Side-chain replacements in a minibinder for a winged helix-turn-helix regulator

The target is a winged helix-turn-helix transcriptional regulator from a Chloroflexia bacterium, possibly a single domain of it: MKDLHLDPEDQRLVAMLRALGNPARVRIIKELRLRGVCQTGSLVDALPLSQSTISEHLRRLKETGIVTGDIDGPATCYCVDERAMAWLAAQLTKAPVPV

The starting design is an 86-residue minibinder: MSRLRLVAYIMYEAADDDDDIEFDDDEMEEIIDEAVKFAKKAAKIAISKGLDPFEIVFKIVFAIMKVIKKKKKKIKKKKKKKKKKQ

Here is the predicted structure of the unmutated complex.
Amino acid sequence: MKDLHLDPEDQRLVAMLRALGNPARVRIIKELRLRGVCQTGSLVDALPLSQSTISEHLRRLKETGIVTGDIDGPATCYCVDERAMAWLAAQLTKAPVPV
Amino acid sequence: MSRLRLVAYIMYEAADDDDDIEFDDDEMEEIIDEAVKFAKKAAKIAISKGLDPFEIVFKIVFAIMKVIKKKKKKIKKKKKKKKKKQ
Repeated sequence: MKDLHLDPEDQRLVAMLRALGNPARVRIIKELRLRGVCQTGSLVDALPLSQSTISEHLRRLKETGIVTGDIDGPATCYCVDERAMAWLAAQLTKAPVPV
Repeated sequence: MSRLRLVAYIMYEAADDDDDIEFDDDEMEEIIDEAVKFAKKAAKIAISKGLDPFEIVFKIVFAIMKVIKKKKKKIKKKKKKKKKKQ
């Protein structure tokens, strides 16, 4: 196994993908996107998770840039960052087939 | 290391395992190889269907996570049986 050298762009990829490695966080992202705007406080109604668990998952997602928001207390407003997701999709579909 | 193989390694390590069963390098590589195979298929399908970036990411990530979870579970089951027979 070769040593794993990661430049800053790959480090961002790693952080984002590690956050997506938890099914609960993926469900949170899907719910946020389904609602279409920054959401506050109501995720507990849509998910089989406690509010404290949801808040921790949102914090993890915000640390990676997948979710953005103006946090003024517990989990008040979070949105999916569409540009971050577009970047991630490009990383995952980058073929070694340049045009 | 290819981009999809790096992704599969990241997802392999990020998988939430509750068991303390360890995988050796050969088992890990087998899991990674299968995950990359399914990730490539998922990527081709997602692109061909014109899915938006959000759905592309989830389709590929879910393909990888599903394969890793399924193969880890299968290997853990075999190891528990082998331990019992030692």

The site is mostly helical, with a hydrophobic surface bordered by charges. Binder helix 1 lies against target V14, L17 and L92, and its R3 forms a salt bridge with target D10. Binder helix 3 covers target V26, I29, M85, L88 and A89, while D52, in the loop just before it, pairs with target R33. All structures and effects described here are computed, and none has been confirmed by experiment.

Trial 1, F58I+V61I, leaves predicted affinity about the same as in the starting design, which remains the current lead. Both positions are in helix 3. The F58 ring reaches target V26, I29 and K30, whereas isoleucine keeps only V26. Enlarging V61 turns glancing contacts with target L17 and L20 into packing, so gains and losses may cancel.

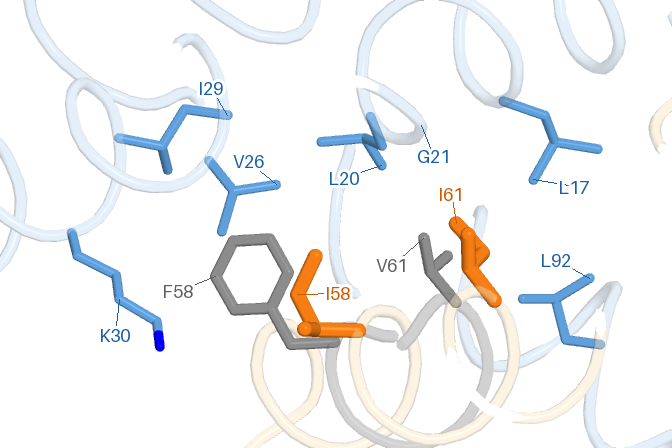
F58I+V61I near target L17, L20, V26, I29 and K30, with old side chains gray, new ones orange and target residues blue. Only one of the repeated predictions is pictured each time, with dashes for its possible hydrogen bonds; the description keeps to bonds found in a majority of the models.

In trial 2, D52A+F54Y makes little difference to predicted affinity. Alanine gives up the salt bridge to target R33. Tyrosine still rests on target R33 and M85 but loses I29 and V80, while binder P53 picks up M85. The D52 salt bridge appears dispensable in this combination.

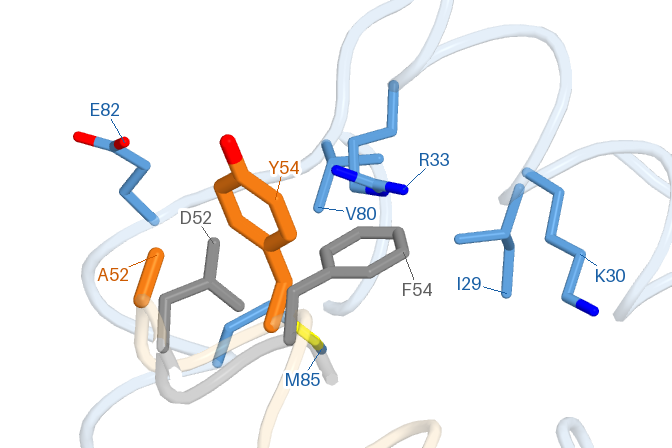
D52A+F54Y with target I29, R33, V80 and M85.

Trial 3 makes the replacement D33N, and predicted affinity holds steady. Neither side chain at this helix 2 position has a lasting contact with the target, so the lost charge has no partner there.

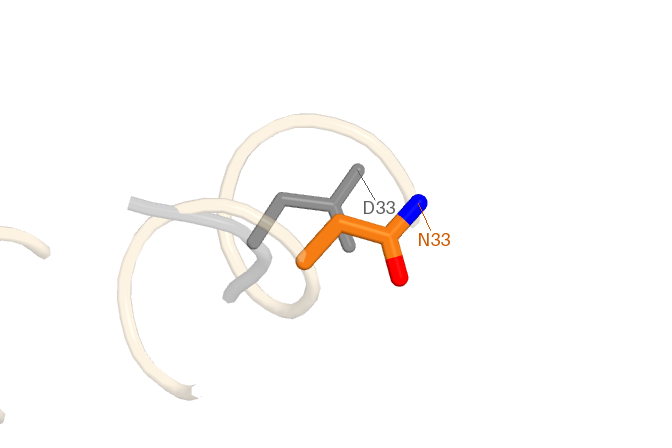
D33N, with no target residue close enough to be drawn.

With R3Q+E29D in trial 4, predicted affinity is essentially unchanged. Neutral glutamine loses the salt bridge to target D10 and hydrogen-bonds to target Q91, which arginine had packed against. One polar interaction may substitute for the other. Binder position 29, in helix 2, stays clear of the target.

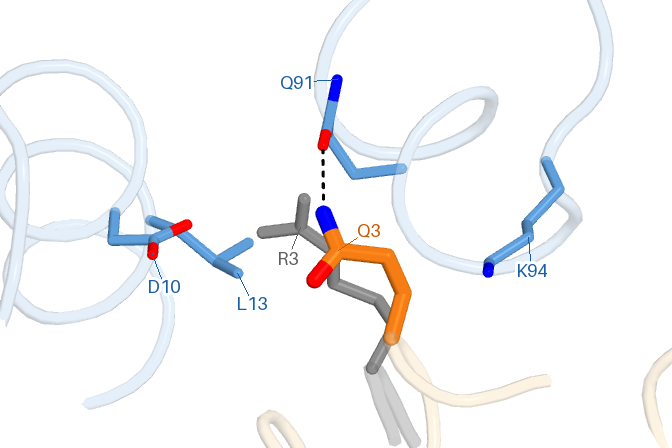
R3Q with target D10, L13, Q91 and K94.

A14D, in trial 5, has no appreciable effect on predicted affinity. The alanine in helix 1 has no steady partner, while aspartate forms a salt bridge with target R18. Binder V7 meanwhile loses target L92. That loss, or the cost of stripping water from the charges, could offset the new pair.

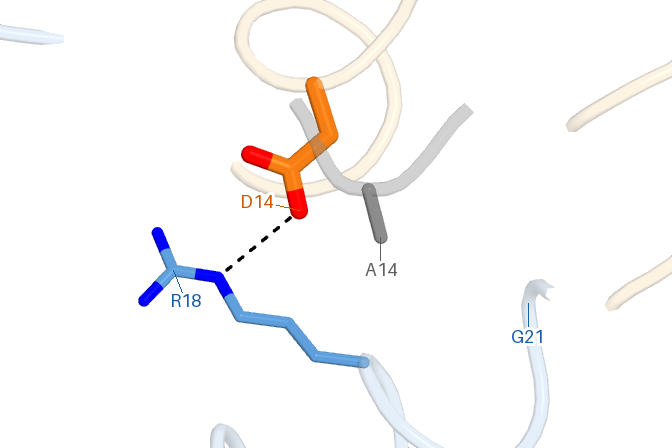
A14D beside target R18 and G21.

Trial 6 tests R3K+M11L, and predicted affinity stays level. Lysine preserves the salt bridge to target D10 and the contact with Q91, and also touches K94. Further along helix 1, methionine packs against target L17, which the shorter, branched leucine only grazes. Binder L6 gains target V14.

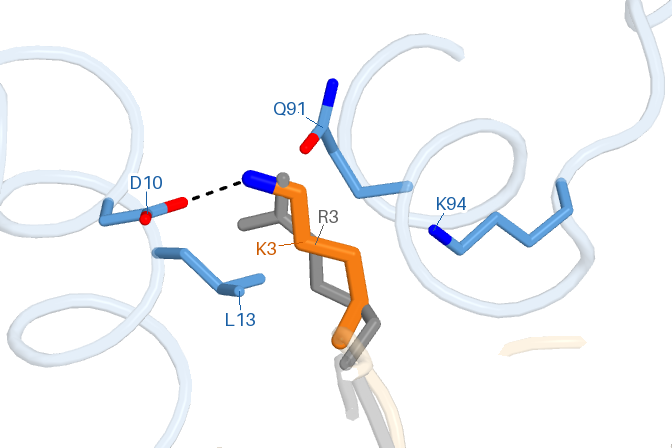
R3K among target D10, L13, Q91 and K94.

Trial 7, M1L+F58I, also gives about the same predicted affinity. The binder's first residue leaves target L4 and only brushes K94. As in trial 1, I58 holds target V26 but not I29 or K30, suggesting that this position does not require an aromatic ring.

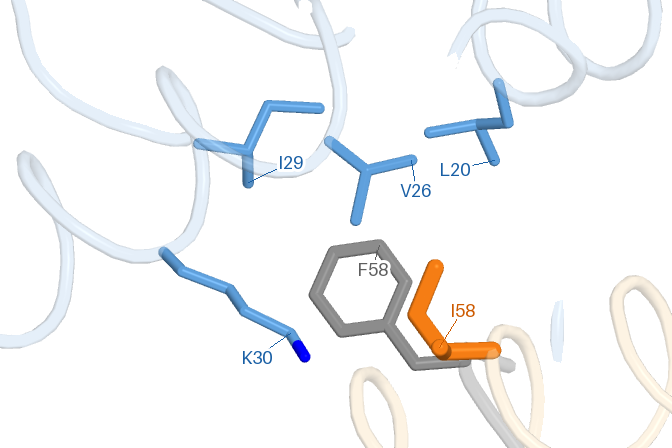
F58I with target L20, V26, I29 and K30.

In trial 8, V7A+D18M increases predicted affinity and becomes the current lead. In helix 1, alanine retains the valine's contact with target L17 and gives up L92. Loop position 18 has no steady target contact before or after, and binder M65 loses target G21. The contacts do not explain the gain. Alanine favors a helix more than valine does, and D18M removes a charge from an acidic stretch of the binder, but neither replacement is tested alone.

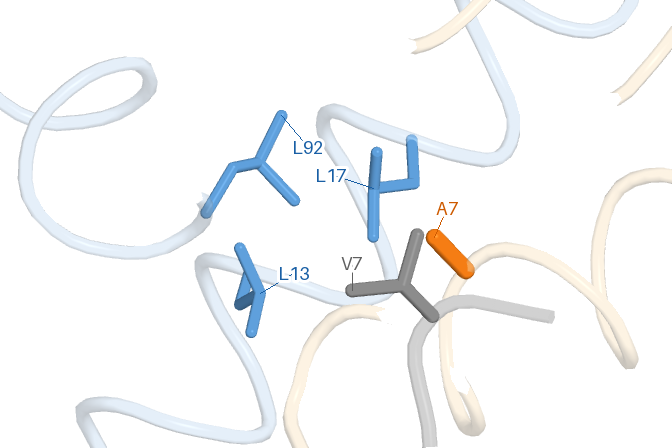
V7A with target L13, L17 and L92.

Trial 9 introduces L6G+F54H, and predicted affinity decreases, so neither is kept. Glycine removes the packing on target V14 and may loosen helix 1, where M11 also loses target L17. Histidine hydrogen-bonds to target R33 and E82 and keeps M85, but lacks the phenylalanine's contact with V80. A more polar ring may suit this partly hydrophobic patch less well, though either replacement could be responsible.

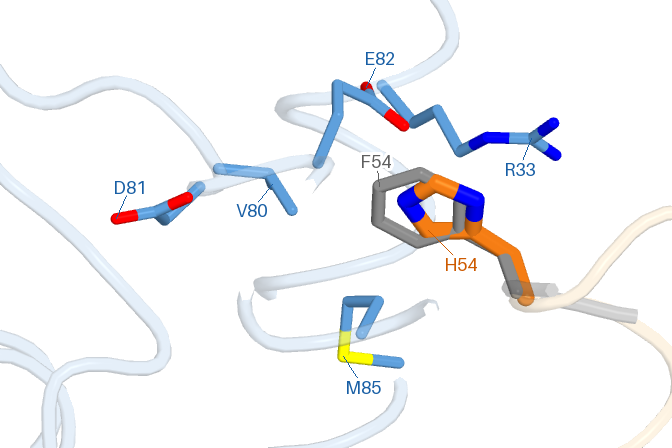
F54H with target R33, V80, E82 and M85.

Predicted affinity barely moves with Y9W in trial 10. Tyrosine in helix 1 touches target M1, at the very end of that chain, whereas tryptophan finds no steady partner. Binder M65 regains target G21. The contact with the target's terminus seems to matter little.

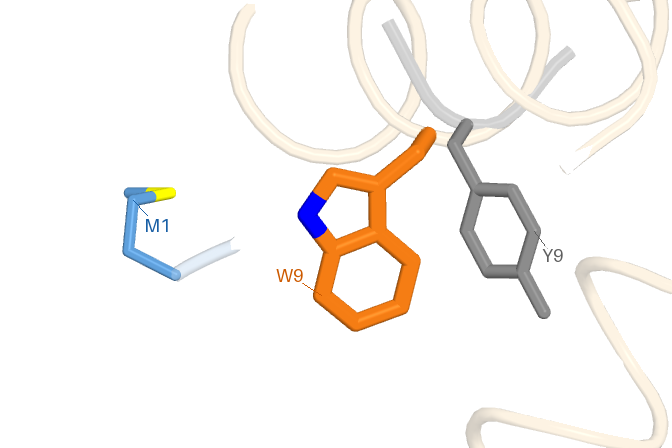
Y9W near target M1.

Trial 11, L6E+E29Y, leaves predicted affinity about where it was. Glutamate loses the leucine's packing on target V14 and only skims L13, while binder position 29 remains out of contact. The V14 contact therefore looks expendable here. Glutamate suits a helix much better than glycine, which may distinguish this trial from trial 9.

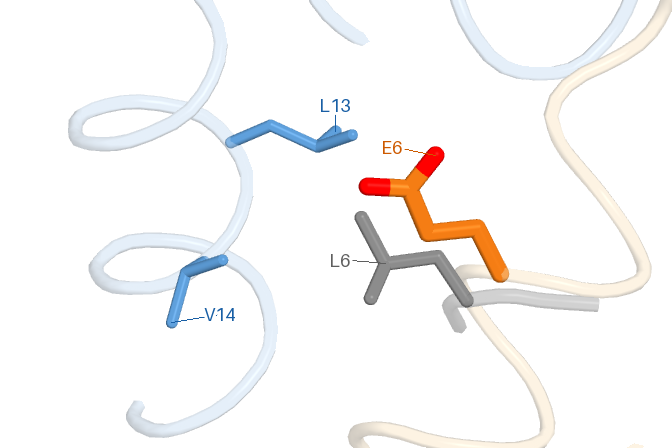
L6E beside target L13 and V14.

With I10T in trial 12, predicted affinity increases, and the replacement joins the current lead. Threonine in helix 1 touches the same target residues as isoleucine: V14, L17 and R18. Nearby, binder L6 gains target L6 and D10, while binder A7 loses L17. The smaller, more polar side chain may let the helix settle better beside the charged R18, although no new hydrogen bond appears to account for the gain.

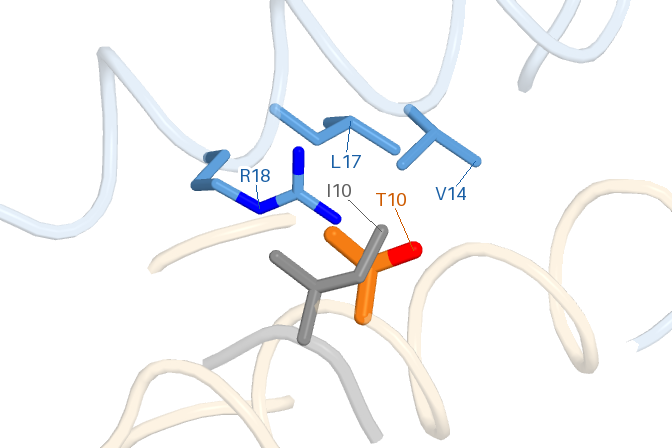
I10T against target V14, L17 and R18.

Trial 13 changes the same position with T10M, and predicted affinity decreases, so threonine stays. Methionine keeps target V14 and R18 but loses L17, which both isoleucine and threonine reach. Together these variants suggest that a compact side chain, branched near the backbone, fits better than a long, flexible one.

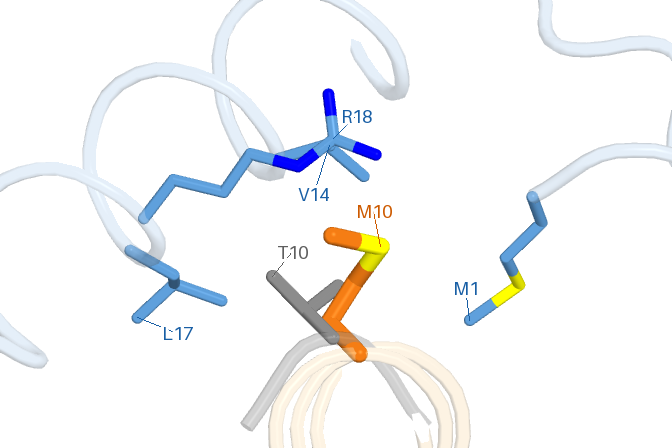
T10M with target M1, V14, L17 and R18.

In trial 14, L6G+P53A decreases predicted affinity and is set aside. Glycine loses target L6, D10 and V14, and binder T10 loses target L17 and R18. At the start of helix 3, alanine keeps target A86 but not the proline's contact with M85. Both trials containing L6G fare worse, which casts suspicion on glycine in helix 1 without isolating it.

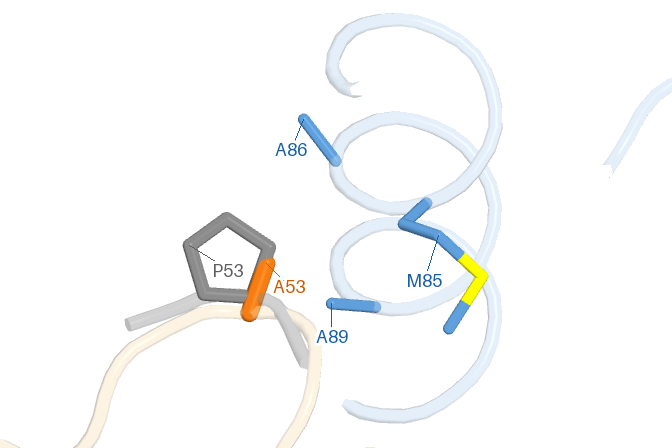
P53A with target M85, A86 and A89.

Trial 15, Y9L+E13N, produces no clear shift in predicted affinity. In the current lead it is binder E13, rather than Y9, that touches target M1. Asparagine drops that contact and leucine scarcely replaces it, again suggesting that this edge of helix 1 contributes little.

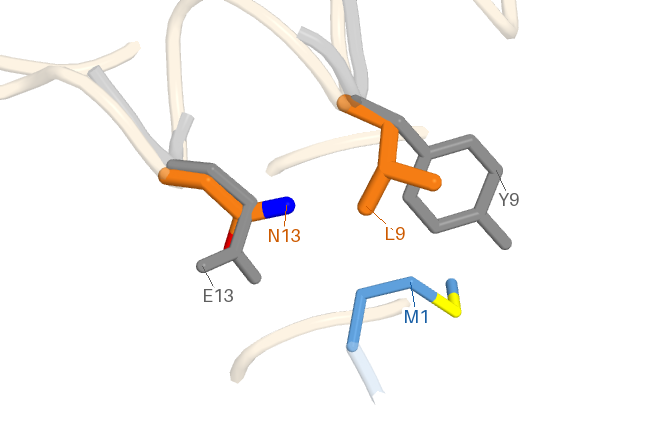
Y9L+E13N near target M1.

Trial 16 combines R3K+F58M, which increases predicted affinity and becomes the current lead. Lysine gives up the arginine's hydrogen bond to target Q91 but pairs with both E9 and D10, still packing on L13 and Q91. Flexible methionine shifts position 58 from target V26 to I29 and keeps K30. Elsewhere, binder E55 gains a salt bridge to target R33, S2 reaches target P96 and A7 regains target L17, while V57 loses target L92. Better charge pairing and repacking could both contribute. R3K brought no gain alongside M11L in an earlier design, so the credit stays with the pair.

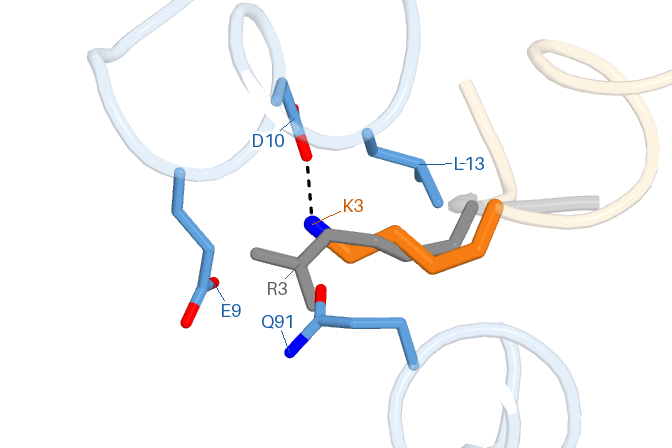
R3K with target E9, D10, L13 and Q91.

I56L, in trial 17, leaves predicted affinity much the same. Leucine in helix 3 keeps the isoleucine's contact with target A89 and adds T93, but binder I47 loses T93. The contact apparently just passes from one binder residue to another.

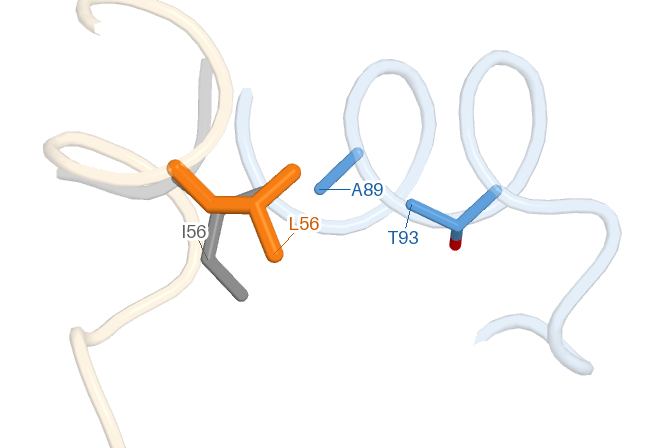
I56L with target A89 and T93.

Trial 18 tests M11L+M28E, with no real change in predicted affinity. Methionine 11 packs on target L17 and G21, whereas leucine only brushes these and L20. Binder M58 gains target L20 and M65 gains target G21, perhaps compensating. Position 28, in helix 2, makes no steady target contact with either side chain.

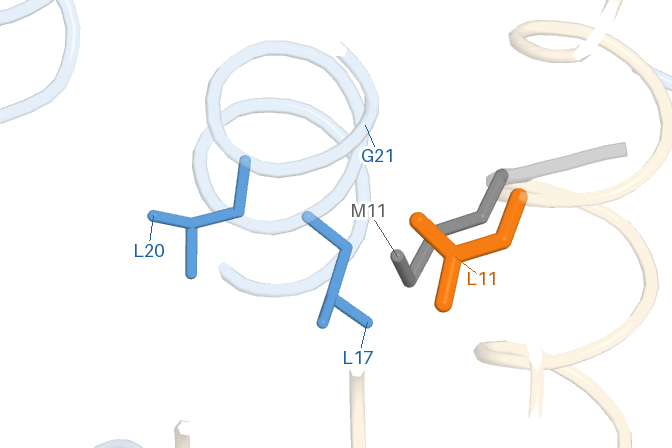
M11L with target L17, L20 and G21.

The best design is the one from trial 16, carrying R3K+V7A+I10T+D18M+F58M. Its predicted affinity shows a large increase over the start, and its interface is modelled with confidence.

Final sequence: MSKLRLAAYTMYEAADDMDDIEFDDDEMEEIIDEAVKFAKKAAKIAISKGLDPFEIVMKIVFAIMKVIKKKKKKIKKKKKKKKKKQ

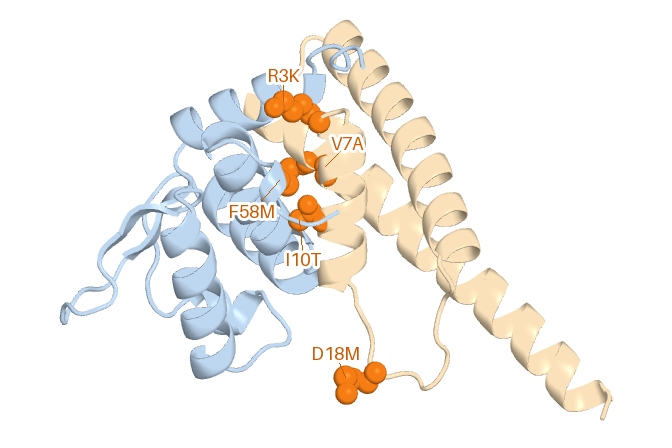
The final complex, with the target pale blue, the binder pale orange and side chains that differ from the start as orange spheres.

The predictions favor a binder that covers this target's hydrophobic surface with two helices and pairs with the charges at its rim. On helix 1, they favor a compact residue at position 10, with threonine the best of those tried against target V14, L17 and R18. Binder A7 and M11 flank it on target L17, and K3 meets the acidic target pair E9 and D10. The support for A7 and K3, as for M18 and M58, comes only from paired replacements.

On helix 3, the favored arrangement is mostly hydrophobic. Binder F54 spans target I29, R33, V80 and M85, and M58 lies on target I29 and K30. Binder P53, I56, V57 and I60 cover the target helix from M85 to L92, and V61 meets target L20. The acidic binder residues D52 and E55 pair with target R33, although the D52 bridge can be lost at little predicted cost.

The predictions disfavor methionine at position 10 and, less certainly, glycine at position 6, along with the F54H and P53A replacements that accompany it. Changes at binder positions 9, 13, 28, 29 and 33, which lie at the edge of the site or away from it, offer little. An extra salt bridge or a larger side chain does not by itself ensure higher predicted affinity.